User: The target is an archaeal anthranilate phosphoribosyltransferase.

Target sequence: MMLSLPPDASQVVPMIKEIIQSLVDNIDLTEEAAADALRAILKNDATNAQIGAFLTALRMKGETVEEMVGMARVMKEMCIKVELPSKEHLIDIVGTGGDRVKTFNISTIAALIVAGAGGRVAKHGNRAITGRCGSADLLEALGVNIRADPETVKQCINTSYIGFMFAPDYHPAMKRVMEPRREIGIRTIFNVLGPITNPAGVSSQLIGVPDESLIIKVARVLPRLGVKHAMVVHGQEGTDEISAAGKTKVAWIRDGGISLLELHPSRFGIDPVKPELIISDSVEKSLEIAVKVLCNCYEDKDPRKLFSLVNAAAGLIVAGLSDKFDDAFELAKESLESGKALERLKQLVKTSRGDHDRFEEVIERYSK

Starting minibinder: VLTDDEFFRALQELQAENAPPDGRVSLFDGDDEDGPGSAMYVDLDAFDELVDELEARNAAARAAQ

Model: Every structure and binding effect here is a prediction, since none of these binders has been made or tested.

User: With the starting design as the template, does the binder hold the target more or less avidly after F8D?

Model: Less avidly, the prediction says. F8, in the binder's first helix, rests against the target's I215, K249 and L260, while aspartate finds no lasting partner there. The binder's F7 now reaches the target's L260, but its D4 loses touch with the target's S213. A short, charged side chain probably cannot replace a ring that covers nonpolar surface. The template keeps F8.

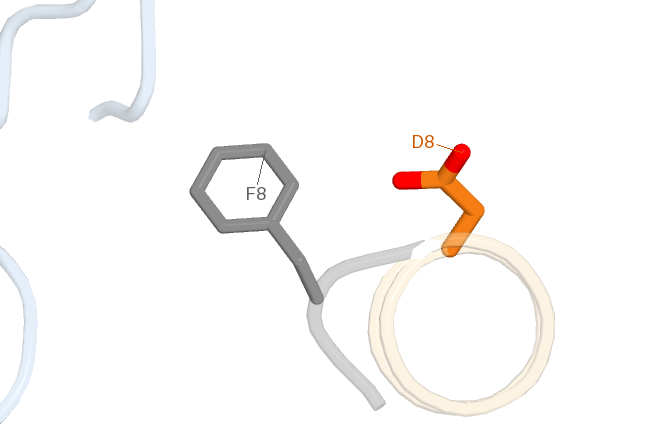
F8D, with the old binder laid onto the new pose and no target residue near enough to draw; close-ups show the old side chain in gray, the new in orange and target residues in blue. These views use one predicted model apiece and draw its polar contacts as dashes; the text goes by what most predictions agree on, which may be fewer bonds.

User: Is the Q15M candidate a stronger binder than the template?

Model: Yes, it is predicted to be stronger. Q15, further along the first helix, hydrogen bonds to the target's backbone at I258 and L260 and leans on its S259. Methionine gives up those bonds but lies against both S259 and L260. A flexible, nonpolar side chain seems to suit this stretch of target strand better than the amide does. Q15M becomes part of the template.

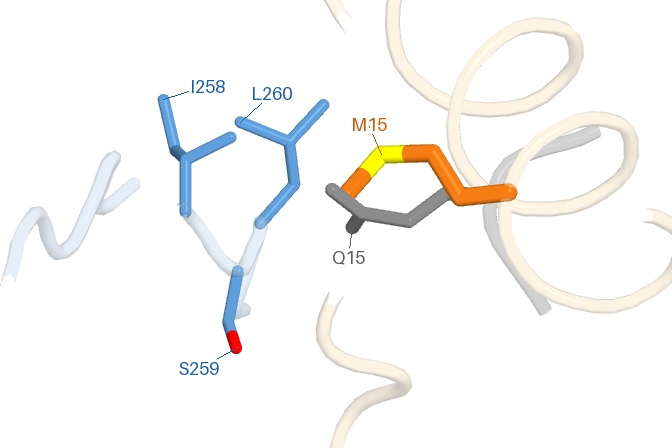
Q15M beside the target's I258, S259 and L260.

User: Does L11M reduce the binder's affinity for the target?

Model: No, predicted affinity stays about the same. L11, also in the first helix, touches the target's I216 and L260, and methionine retains only I216. Among other shifts, the binder's F7 picks up the target's I216 and its L44 picks up the target's I253. Both side chains are hydrophobic and similar in size, which may be why the exchange is tolerated. L11 stays.

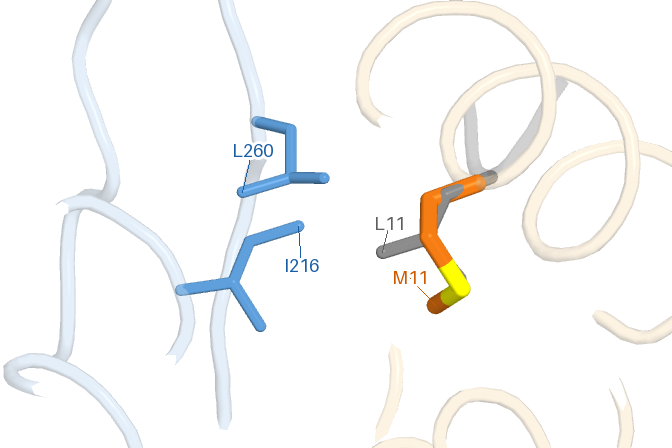
Position 11 on the binder, changed from L to M, with the target's I216 and L260.

User: How would you characterise the impact of F28V on the bound state?

Model: The modelled bound state is essentially unaltered. F28 sits in a binder loop and spreads over the target's R267, F268, F325 and D326, whereas the smaller valine only grazes R267 and K324. Losing that much contact might be expected to cost something, so the contacts don't explain the result. The template retains F28.

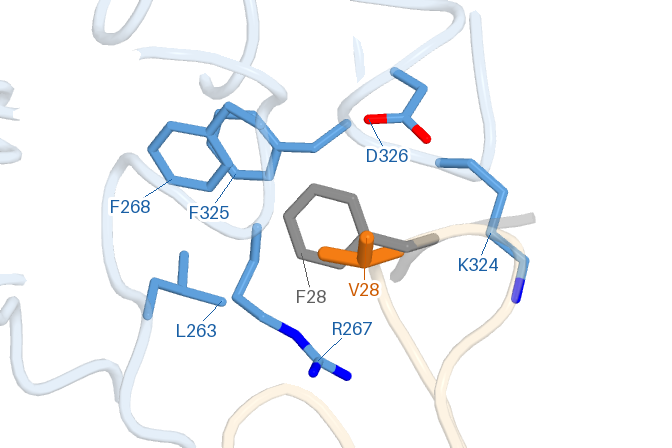
F28V among target residues including R267, F268, K324 and F325.

User: How's binding affected by L27Y?

Model: It isn't, really, as computed. L27, in the same loop, nestles against the target's W252 and L261 and forms a backbone hydrogen bond with its F325. Tyrosine preserves all of this, adds packing against F325 and hydrogen bonds to the target's R254 and S259. New polar bonds must repay the cost of shedding water, which could be why they bring no net gain. L27 remains.

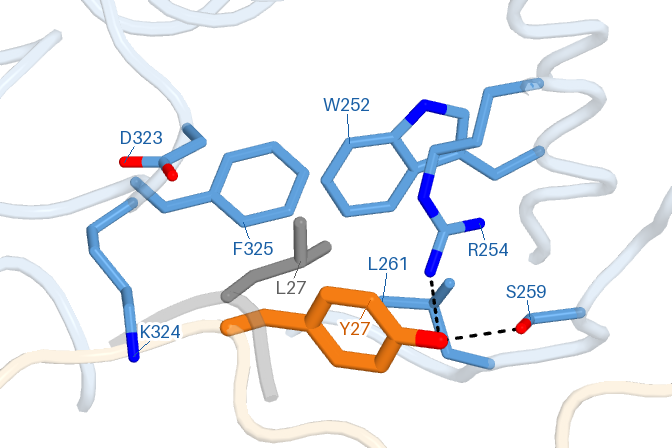
L27Y with the target's W252, R254, S259, L261 and F325 among the residues drawn.

User: After D48W, is the target bound more or less avidly?

Model: Apparently neither; predicted binding looks unchanged. D48, in the binder's second helix, lies against the target's R220 and forms a salt bridge with it. Tryptophan loses the charge pairing but packs against both A219 and R220 of the target. The broader contact may make up for the missing bridge, but the substitution is not carried forward.

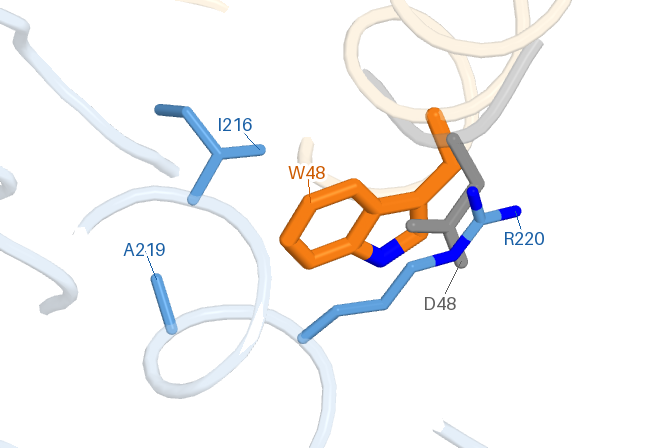
D48W next to the target's I216, A219 and R220.

User: Does A39S make a stronger binder than the template?

Model: No, the two are predicted to be equivalent. A39, in the binder's second strand, touches the target's L261, and the more polar serine has no consistent contact. That small nonpolar touch appears to contribute little. The template is unchanged.

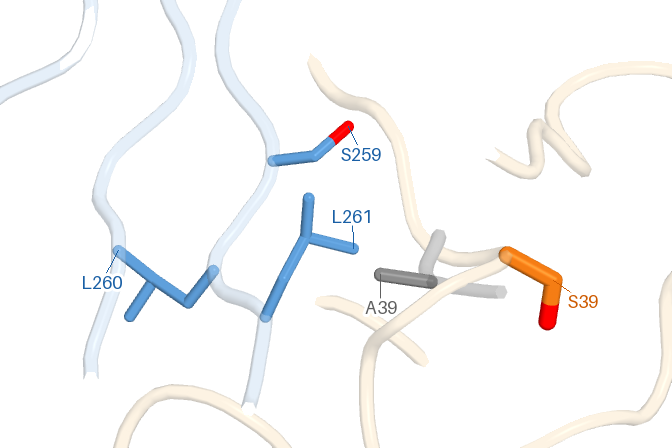
A39S alongside the target's S259, L260 and L261.

User: Does Q12F lower affinity for the target?

Model: Yes, it lowers the predicted affinity. Q12, in the first helix, both lies on the target's L260 and hydrogen bonds to its backbone. Phenylalanine still packs there but cannot make the bond. Hydrogen bonds involving the backbone also disappear farther away, between the binder's D5, S26 and L27 and the target's E212, K324 and F325, respectively. The amide may help seat the whole binder, or the ring may be too bulky to fit without shifting it. Q12 is kept.

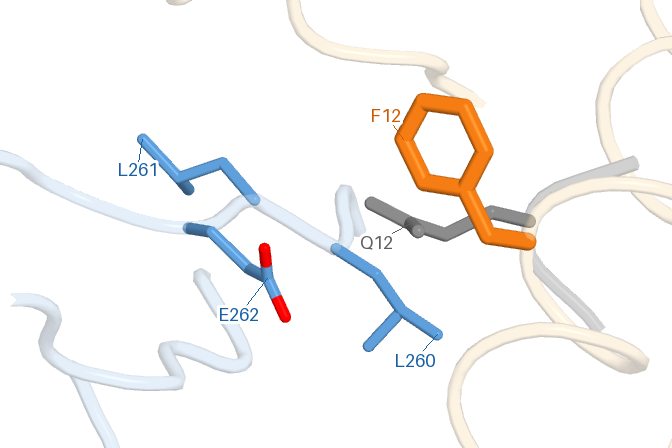
Q12F near the target's L260, L261 and E262.

User: What does G35V do to the bound state?

Model: It leaves the computed bound state much as it is. G35, in a binder loop, only brushes the target's R267. Valine makes no persistent contact, and the binder's neighbouring P36 comes away from R267 as well. This part of the loop seems peripheral to the interface, and G35 stays.

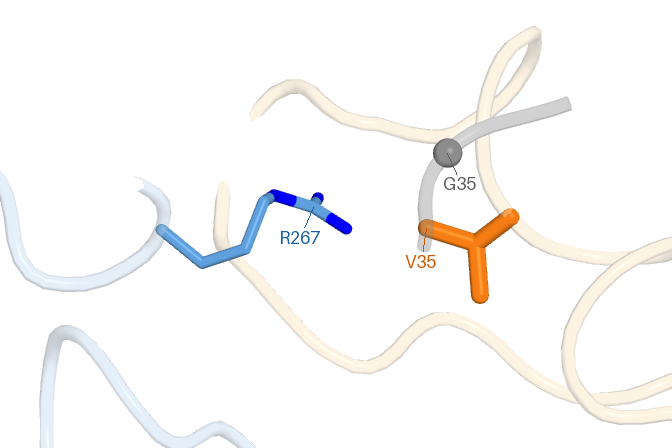
G35V and the target's R267, with the old binder superimposed on the new pose.

User: How's binding affected by M40Q?

Model: Hardly at all, according to the prediction. M40, in the second strand, hydrogen bonds through its backbone to the target's S259, and glutamine does the same. Because the contact belongs to the main chain, the side chain probably matters little. M40 remains in the template.

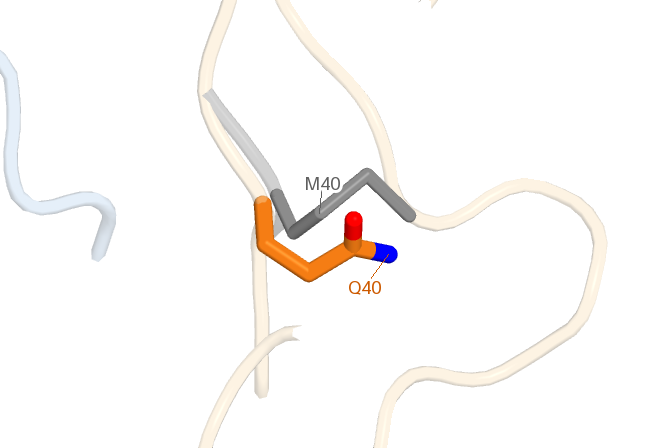
M40Q, with no target residue close enough to be shown.

User: With A39I, does the binder bind more or less avidly?

Model: Neither, it seems; modelled binding is about level. Isoleucine keeps alanine's contact with the target's L261 and extends to its S259, while the binder's P36 loses contact with the target's R267. Taken with A39S, this suggests that position 39 accepts either a small polar or a larger nonpolar side chain without rewarding either. A39 is retained.

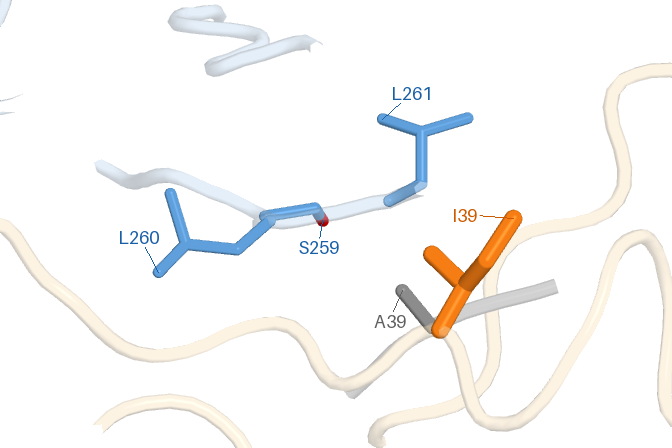
A39I facing the target's S259, L260 and L261.

User: Is the R9L candidate stronger than the template?

Model: No, it is expected to bind about equally well. R9, in the first helix, forms a salt bridge with the target's E262 but also sits close to its positively charged K247 and K249. Leucine has no stable contact with the target. Attraction and repulsion go together, so they may roughly cancel. The template keeps R9.

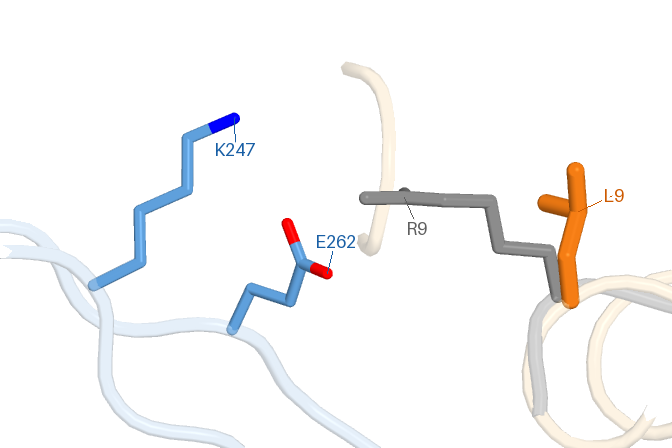
R9L with the target's K247 and E262.

User: Does D31N reduce affinity?

Model: No, it leaves the computed affinity roughly as it is. The binder's loop residue D31 forms a salt bridge with the target's R267, and asparagine, similar in shape but neutral, holds no regular contact. Salt bridges exposed to water often contribute little, which may be the case here. D31 stays.

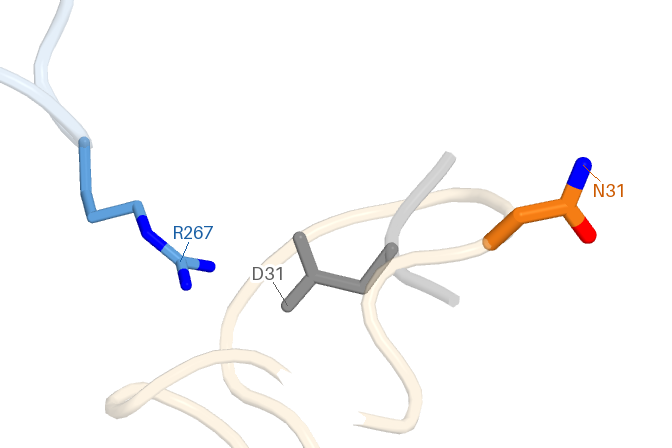
D31N and the target's R267.

User: How would you describe the impact of R9Q on the bound state?

Model: The predicted bound state is about as stable as before. Glutamine only just reaches the target's E262, losing both arginine's salt bridge and its unfavourable closeness to the target's K247 and K249. Since polar and nonpolar neutral replacements fare alike, the charge at binder position 9 seems to offer little net benefit. The template is unchanged.

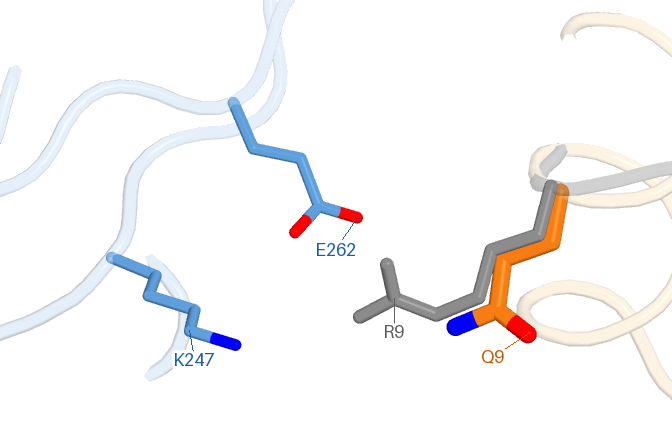
R9Q in the vicinity of the target's K247 and E262.

User: How does F8K affect binding?

Model: Negatively, in the prediction. In the current template, F8 is surrounded by the target's I215, I216, K249, L260 and E262. Lysine merely skims K249, which has the same charge, and the binder's D5 loses its backbone hydrogen bond to the target's E212. Both a negative and a positive replacement do worse, so the likely cause is lost hydrophobic packing more than the sign of the charge. F8 is kept.

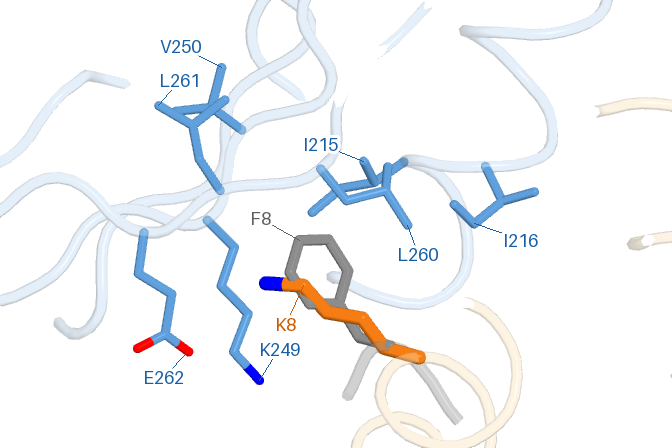
F8K amid target residues including I215, I216, K249, L260 and E262.

User: After Y41R, does the binder bind more or less avidly?

Model: More avidly, by the prediction. Y41, in the loop following the second strand, lies against the target's G257 and I258 and hydrogen bonds to its backbone at R254, D255 and G257. Arginine keeps the packing and loses the hydrogen bonds, so the contacts don't account for the gain. A positive charge might suit the target's nearby D255, but no salt bridge appears. Y41R joins the template.

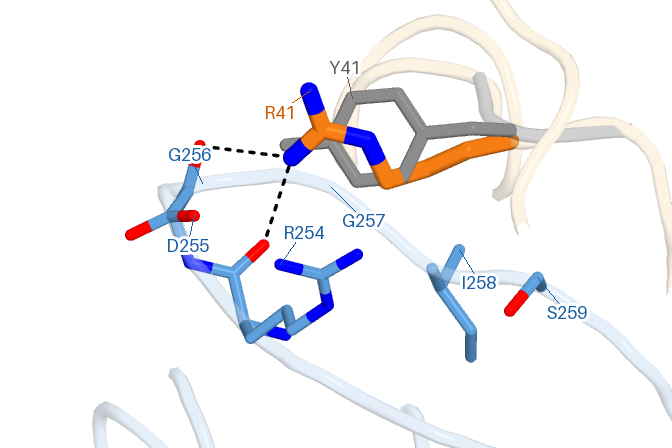
Y41R beside the target's stretch from R254 to S259.

User: Which design is best overall, and what does this target want from a binder?

Model: The best carries Q15M and Y41R. It is predicted to bind far better than the starting design, with a confidently modelled interface.

Final sequence: VLTDDEFFRALQELMAENAPPDGRVSLFDGDDEDGPGSAMRVDLDAFDELVDELEARNAAARAAQ

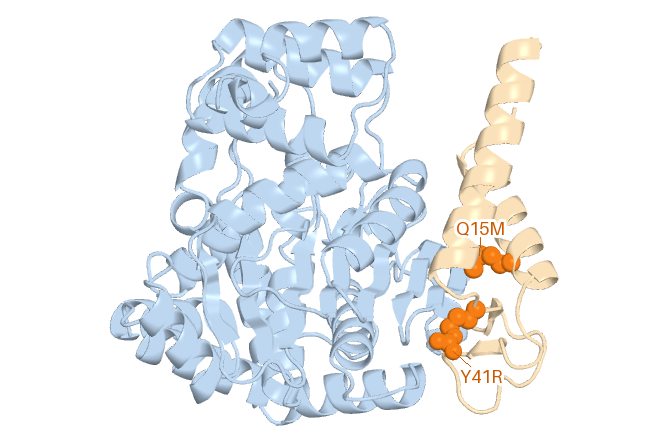
The whole final complex, with the target in pale blue, the binder in pale orange and the side chains that differ from the start as orange spheres.

The predictions favor nonpolar coverage of the target's I215, I216 and L260 by the binder's first helix. That means phenylalanine at position 8, leucine or methionine at 11 and methionine at 15, together with glutamine at 12 to bond to the target's backbone. They also favor arginine over tyrosine at binder position 41, for reasons that remain unclear.

The binder's V42 and L44 hydrogen bond to the target's backbone at I258 and G256, and its F47 and V51 cover the target's I216 and R220, though no candidate probes these positions. Binder position 27 accepts leucine or tyrosine against the target's W252 and L261. Positions 28, 35, 39 and 40 tolerate the substitutions tried, and the salt bridges from 9, 31 and 48 each appear replaceable.

What the predictions advise against is a charge of either sign at binder position 8, or trading the hydrogen-bonding glutamine at 12 for phenylalanine.